The target is a pyrrolo-quinoline quinone repeat domain-containing protein from Chloroflexota.

Target sequence: MSGSVYIGSEDFTLRAFDSATGTPLWSYLTGGQVLGGPTATSSAVYFGSNDNNVYALDASTGANLWTVDRQRKWDTFGPENKRDYCR

Starting nanobody sequence: QVQLQESGGGLVQSGGSLRLSCAASRNISSLFVVGWYRQAPGNQRELVASINKDDNTFYVDSVKGRFTISRDIAENTVYLQMNSLNPEDTAVYYCKGLRRGGRFVDSYWGKGTQVTVSS

Folding the sequences together gives this model.
């Protein structure tokens, strides 16, 4: 872990804090409640939101790296799509 | 800076309906999420329903099927239609707007409107 703590919240945000001091570093707004625990690497944090998206953010800045609709049909993902793969 | 003003509260009989309005002082489309919250005496403020910039909605279980959140961008207003009200719905209802800021989220609260449901 990068020395940051990431907390999801019912206030629709993912918040980052310095693990040593508790100082707020950044927060990221989603369209729904963030109730599950995020998964983090040294460079990125990944989490789900009740807006039906999965988010990846830069661990140091909170900038969005990508967002994917978790309810989206997987056939738009190309050959790794589970439906296409099973054909 | 966004200012939010709730209206439409009042006294209603059990089984009745009310429509709450949350008017924004600026373009409501700048708000990524707008939510309705309520606070009964002695309780914490709790989320009731929300709508985001893509018109995706969320409702807590206790109001699902009875309450409908919607927005009208031209009028800069978010509505909460409340049907089949019961005394447990009695609370001060607050509108909250959320916007992405620089490093942190900006939030804006209205001042609240009282809803009272008599048995």
């Amino acid at each position: 872990m990068s020395g940051s703590v990431y907390i999801g919240s019912e206030d629709f945000t993912l918040r980052a804090f310095d693990s040593a001091t508790g100082t707020p570093l950044w927060s990221y707004l989603t369209g729904g409640q963030v109730l599950g625990g995020p998964t983090a690497t040294s460079s990125a944090v990944y989490f789900g939101s009740n807006d039906n998206n999965v988010y990846a953010l830069d661990a140091s800045t909170g900038a969005n790296l990508w967002t994917v609709d978790r309810q989206r049909k997987w056939d738009t993902f190309g050959p790794e799509n589970k439906r296409d793969y099973c054909r | 800076q966004v200012q939010l003003q709730e209206s439409g509260g009042g006294l209603v009989q059990s089984g009745g309906s009310l429509r709450l309005s949350c008017a924004a002082s600026r373009n409501i489309s700048s708000l990524f999420v707008v939510g309705w919250y309520r606070q009964a005496p002695g309780n914490q403020r709790e989320l009731v329903a929300s709508i985001n910039k893509d018109d995706n909605t969320f409702y807590v279980d206790s109001v699902k099927g009875r309450f409908t959140i919607s927005r009208d961008i031209a009028e800069n207003t978010v509505y909460l239609q409340m049907n089949s009200l019961n005394p447990e719905d009695t609370a001060v209802y607050y509108c909250k707007g959320l916007r992405r800021g620089g490093r942190f989220v900006d939030s804006y609260w209205g001042k609240g409107t009282q809803v009272t449901v008599s048995s």

All structures and binding effects described here are computed predictions, not measurements.

## Variant 1

Problem: In the binder's CDR3 loop, Leu98 rests against target Phe12 and Leu29, while Arg100 hydrogen-bonds to target Tyr28 and the Leu29 backbone. What do Leu98Ile and Arg100Phe do?

Solution: Predicted binding is far weaker than for the starting design, our first baseline, and no reliable pose emerges. Phenylalanine cannot make arginine's side-chain hydrogen bonds, which may contribute.

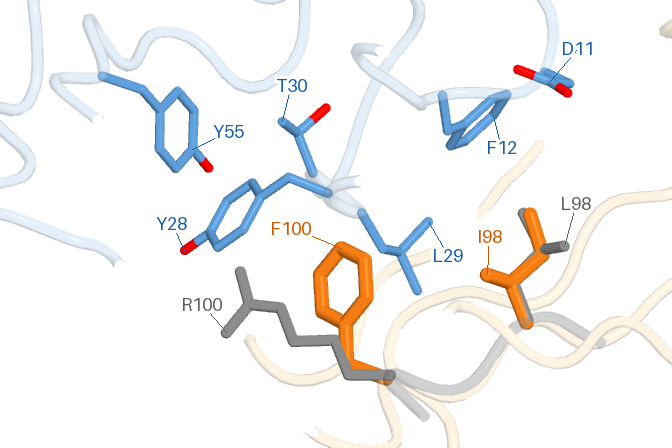
Leu98Ile and Arg100Phe overlaid on the baseline pose near target Phe12, Tyr28 and Leu29, with old side chains gray, new ones orange and target residues blue. Dashes in these pictures mark polar contacts in a single prediction; the text goes by what most predictions agree on, which may be fewer bonds.

## Variant 2

Problem: Binder Asn52 touches target Gly31. Binder Val105 lies against target Thr13 and the Ser27–Leu29 strand, its backbone hydrogen-bonding to Ser27. How do Asn52Asp and Val105Ile fare?

Solution: The variant underperforms in silico, and its placement is uncertain. Either the new charge or extra bulk against the strand could be responsible.

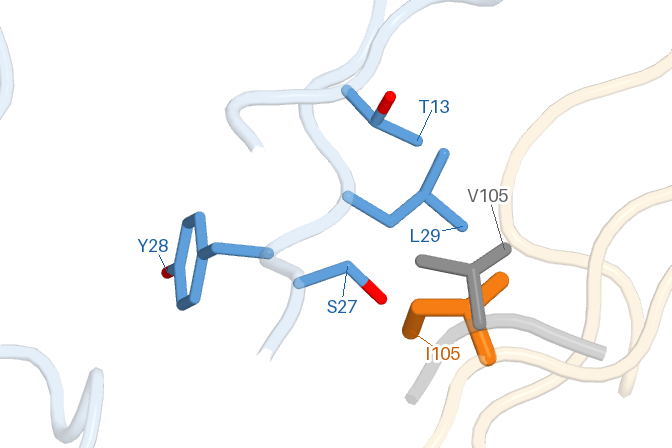
Val105Ile overlaid on the baseline pose beside target Thr13 and Ser27–Leu29.

## Variant 3

Problem: Binder Phe104 covers target Pro24, Leu25 and Trp26. What if Phe104Leu accompanies Leu98His, beside target Phe12 and Leu29?

Solution: Predicted binding is weaker, with no dependable pose. Leucine offers less surface than an aromatic ring, and histidine brings polarity to a greasy patch; either might hurt.

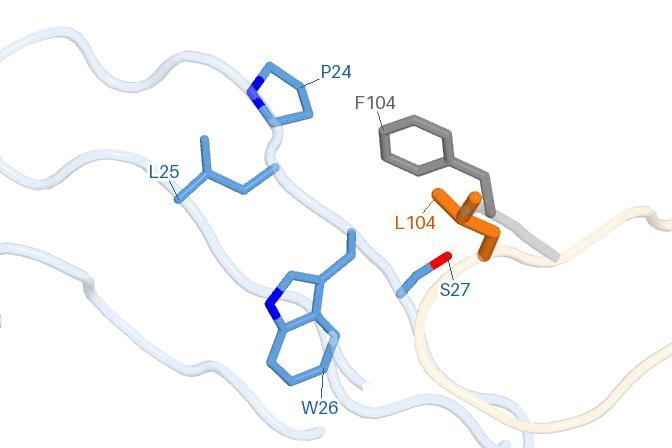
Phe104Leu placed on the baseline pose near target Pro24–Ser27.

## Variant 4

Problem: Binder Val33 and Ser50 both meet target Phe12, Val33 also touches target Gly31, and binder Val105 lines the strand. What follows from Val33Ile, Ser50Gly and Val105Leu?

Solution: The trio underperforms in silico and cannot be placed confidently. The larger side chains may crowd their sites, while glycine may give up packing.

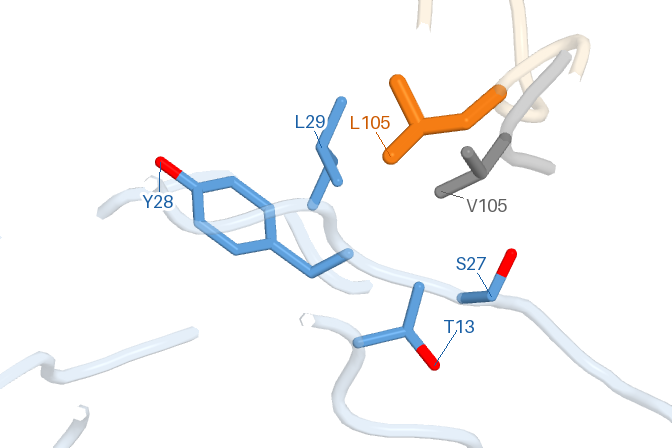
Val105Leu overlaid on the baseline pose against target Thr13 and Ser27–Leu29.

## Variant 5

Problem: Asn52His changes the binder's contact with target Gly31, and Arg100Asn changes its link to target Tyr28 and Leu29. What is the effect?

Solution: Predicted binding is much weaker, leaving no trustworthy pose. Asparagine can form hydrogen bonds, but probably lacks the reach to replace arginine's.

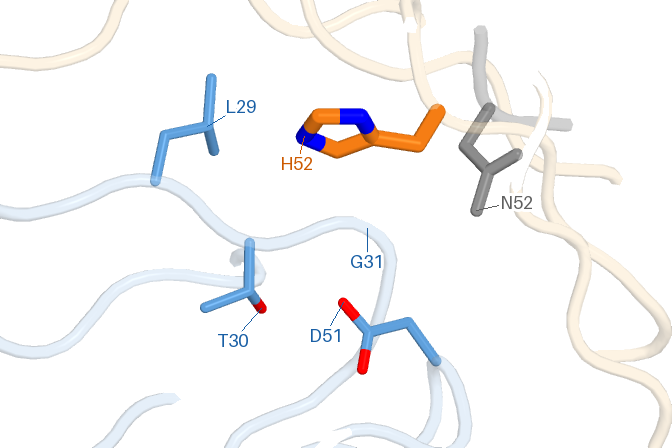
Asn52His near target Leu29–Gly31 and Asp51.

## Variant 6

Problem: Binder Leu98, Arg100 and Val105 all touch target Leu29. How does the design respond to Leu98Ala, Arg100Ser and Val105Asp?

Solution: It underperforms in silico, without a clear binding mode. Plausibly, Leu29 loses much of its cover, and aspartate is costly to bury beside it.

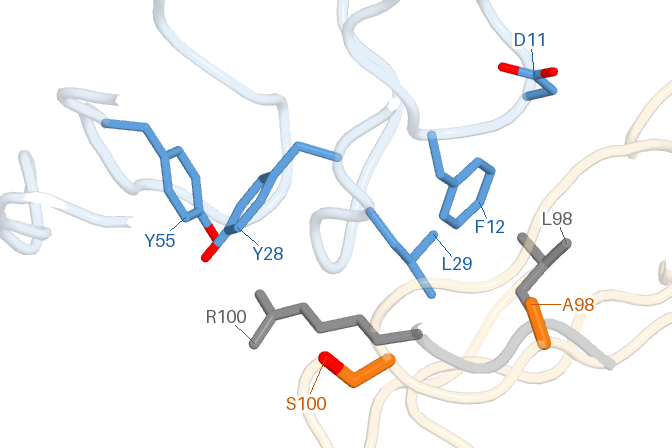
Arg100Ser and Leu98Ala placed on the baseline pose near target Phe12, Tyr28 and Leu29.

## Variant 7

Problem: In the binder's CDR1, Phe32 lies along target Leu29, Thr30 and Gly31. What happens with Phe32Trp plus Val105Phe, at the Ser27–Leu29 strand?

Solution: The pair underperforms by a wide margin in silico. No reliable pose shows why, though either enlarged side chain could push the binder away.

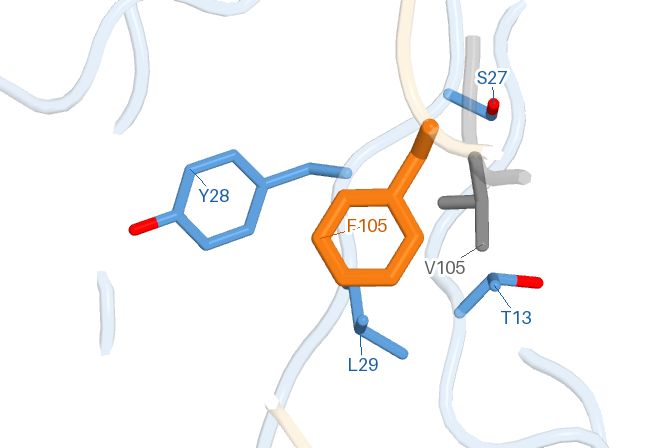
Val105Phe overlaid on the baseline pose beside target Thr13 and Ser27–Leu29.

## Variant 8

Problem: At those same binder positions, both touching target Leu29, what about Phe32Leu and Val105Pro?

Solution: Predicted binding is weaker and the pose unresolved. Proline restricts the backbone and lacks an amide hydrogen, so it may disrupt the bond to target Ser27.

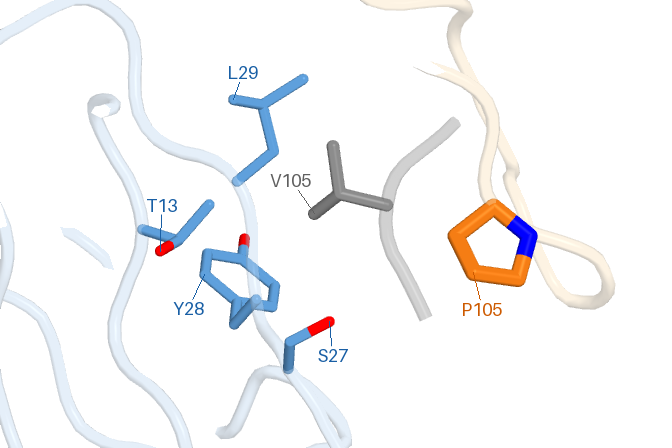
Val105Pro placed on the baseline pose beside target Thr13 and Ser27–Leu29.

## Variant 9

Problem: Binder Arg100 hydrogen-bonds to target Tyr28 and Leu29, and binder Arg103 to the target backbone at Leu25 and Ser27. How do Arg100Tyr and Arg103Lys compare?

Solution: Predicted binding is far weaker, with no convincing pose. Lysine keeps the charge, but neither replacement has arginine's forked hydrogen-bonding tip, a possible explanation. The starting design remains the baseline.

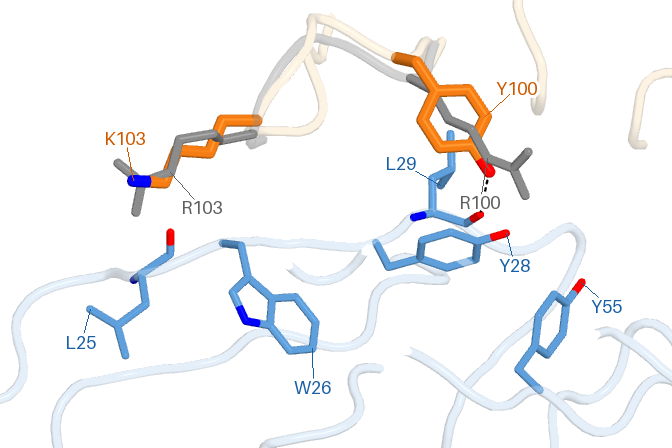
Arg103Lys and Arg100Tyr near target Leu25, Trp26, Tyr28 and Leu29.

## Variant 10

Problem: Binder Phe32 contacts target Leu29–Gly31, and Phe58 in CDR2 leans on target Gln33. What comes of adding hydroxyls through Phe32Tyr and Phe58Tyr?

Solution: The variant outperforms in silico and becomes the baseline. Tyr32 keeps the same neighbors, while Tyr58 only grazes target Gln33. Hydroxyls may suit partly exposed sites, but the contacts do not explain the gain.

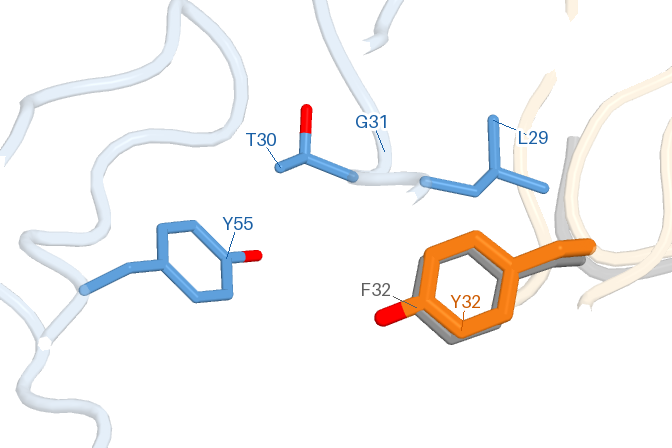
Phe32Tyr beside target Leu29–Gly31 and Tyr55.

## Variant 11

Problem: Binder Asn56 and Tyr58 just brush target Asp51 and Gln33, respectively. What do Asn56Gly and Tyr58Phe change?

Solution: Predicted binding is about the same, so the baseline stays. Gly56 makes no lasting contact, and Phe58 still skims target Gln33. This hints that Tyr32 mattered more in the previous variant, although the second mutation here clouds the comparison.

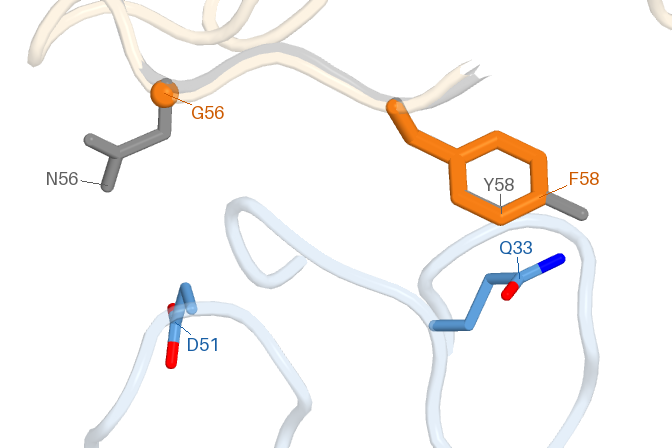
Tyr58Phe and Asn56Gly near target Gln33 and Asp51.

## Variant 12

Problem: Binder Leu98 touches target Phe12 and Leu29, whereas binder Ser107 has no consistent partner. How do Leu98Ser and Ser107Glu fare?

Solution: Predicted binding is stronger, and both mutations carry forward. Ser98 keeps only the Leu29 contact. Glu107 forms a salt bridge with target Arg15, which may outweigh repulsion from nearby target Asp11.

Elsewhere in the binder, Leu47 meets target Glu10 and Tyr58 hydrogen-bonds to it. Val33 trades target Gly31 for Leu29, against which Arg100 stops packing. Neither mutation can take sole credit.

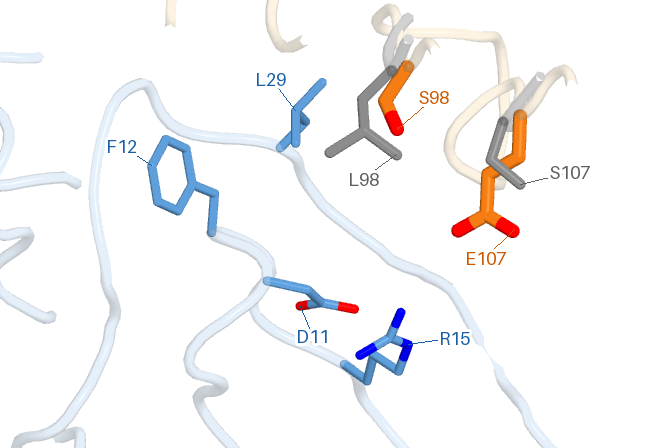
Leu98Ser and Ser107Glu with target Asp11, Phe12, Arg15 and Leu29.

## Variant 13

Problem: Binder Tyr58 now bonds to target Glu10 and touches Phe12 and Gln33. Binder Arg99 grazes target Leu29, and Glu107 pairs with target Arg15. What about Tyr58Phe, Arg99Lys and Glu107Ser?

Solution: The variant underperforms sharply in silico, has no dependable pose and is dropped. Removing both the hydroxyl and the salt-bridging carboxylate is a likely cause. Tyr58Phe looked harmless earlier, but that was before the Glu10 bond appeared.

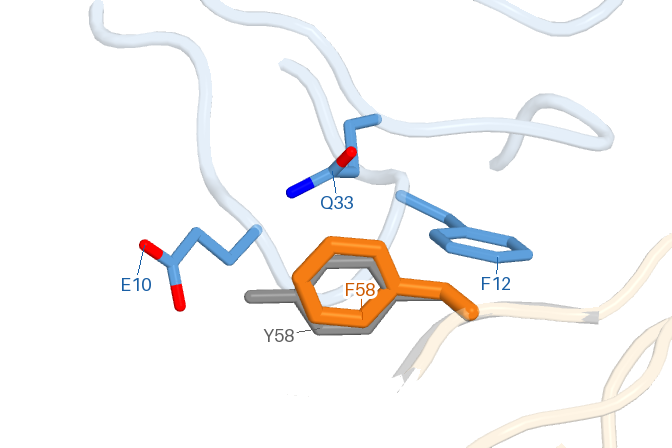
Tyr58Phe overlaid on the baseline pose near target Glu10, Phe12 and Gln33.

## Variant 14

Problem: Binder Tyr32 spans target Leu29–Gly31, while Lys53 and Asp55 in CDR2 make no persistent target contact. What results from Tyr32Leu, Lys53Ser and Asp55Gly?

Solution: Together they outperform in silico, setting a new baseline. Leu32 touches target Leu29 and Thr30, and binder Tyr58 loses its bond to target Glu10. These contacts leave the gain unexplained, but position 32 evidently needs no ring.

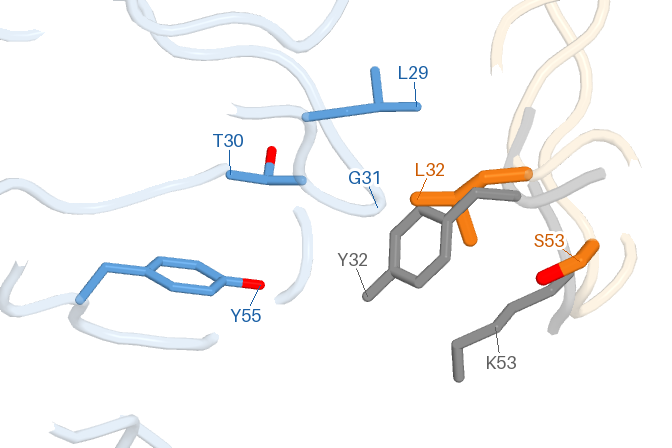
Tyr32Leu and Lys53Ser with target Leu29–Gly31 and Tyr55.

## Variant 15

Problem: Binder Leu32 sits against target Leu29 and Thr30, and Tyr58 now both touches and hydrogen-bonds to target Gln33. What do Leu32Ile and Tyr58Thr do?

Solution: Predicted binding is stronger, and both are kept. Ile32 contacts only target Leu29, and Thr58 rests on target Gln33. Binder Asn52 replaces Ser50 against target Phe12, suggesting that CDR2 settles differently with these compact, branched side chains.

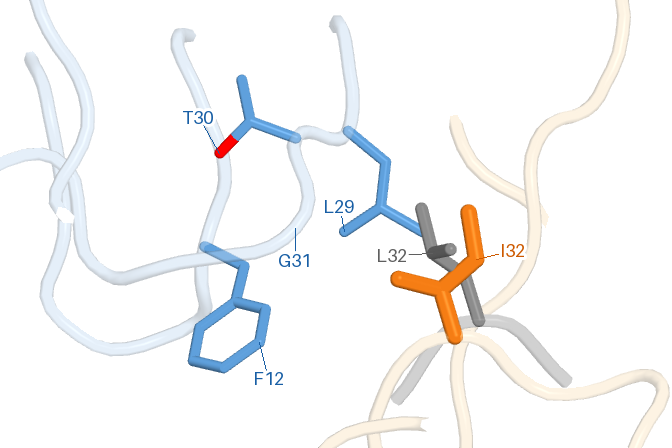
Leu32Ile near target Phe12 and Leu29–Gly31.

## Variant 16

Problem: Neither Gly55 nor Asp106 of the binder consistently touches the target. How do Gly55Asp and Asp106Glu fare?

Solution: The variant roughly ties in silico, and the baseline stands. Neither new side chain engages the target, which probably explains the result.

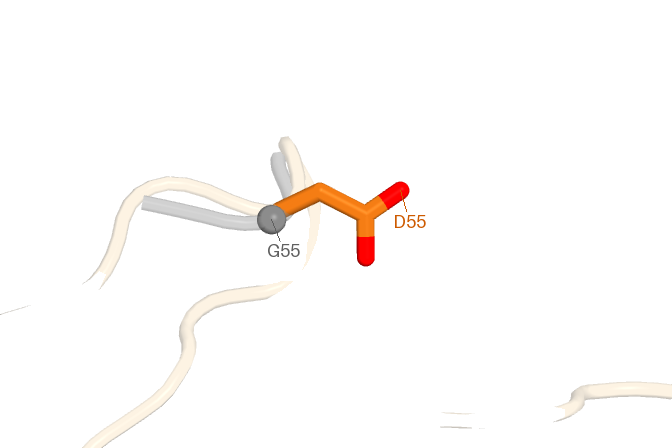
Gly55Asp, with no target residue close enough to draw.

## What the predictions favor

The best design is variant 15, with a confidently modelled interface and far stronger predicted binding than the start. It carries Phe32Ile, Lys53Ser, Asp55Gly, Phe58Thr, Leu98Ser and Ser107Glu.

Final sequence: QVQLQESGGGLVQSGGSLRLSCAASRNISSLIVVGWYRQAPGNQRELVASINSDGNTTYVDSVKGRFTISRDIAENTVYLQMNSLNPEDTAVYYCKGSRRGGRFVDEYWGKGTQVTVSS

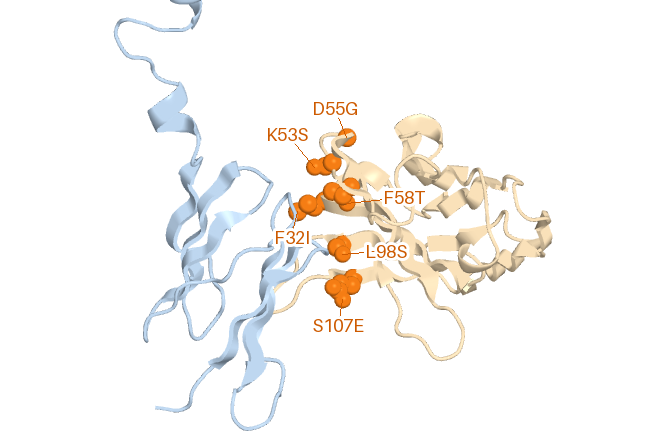
The final complex, with the target pale blue, the binder pale orange and side chains that differ from the start as orange spheres.

The predictions favor a CDR3 that runs along the target from Pro24 to Leu29. Binder Arg103 and Val105 make backbone hydrogen bonds to target Ser27, and Arg103 also reaches target Trp26, Ser60 and Thr61. A long arginine at 100 bonds to the target's Leu29 backbone, an aromatic ring at 104 covers target Pro24–Trp26, and a compact valine at 105 fits against the strand.

Around this core, modest side chains suffice: binder Ile32 and Ser98 on target Leu29, Val33 and Asn52 on target Phe12, and Thr58 on target Gln33. Complementary charges pair binder Glu107 with target Arg15 and binder Lys96 with target Asp11, although each also sits near a like charge.

The predictions argue against disturbing binder positions 100 and 103–105, particularly by removing arginine at 100 or putting bulk, charge or proline at 105. Every variant that changes one of these positions underperforms in silico, though always alongside other mutations, so their individual importance remains an inference.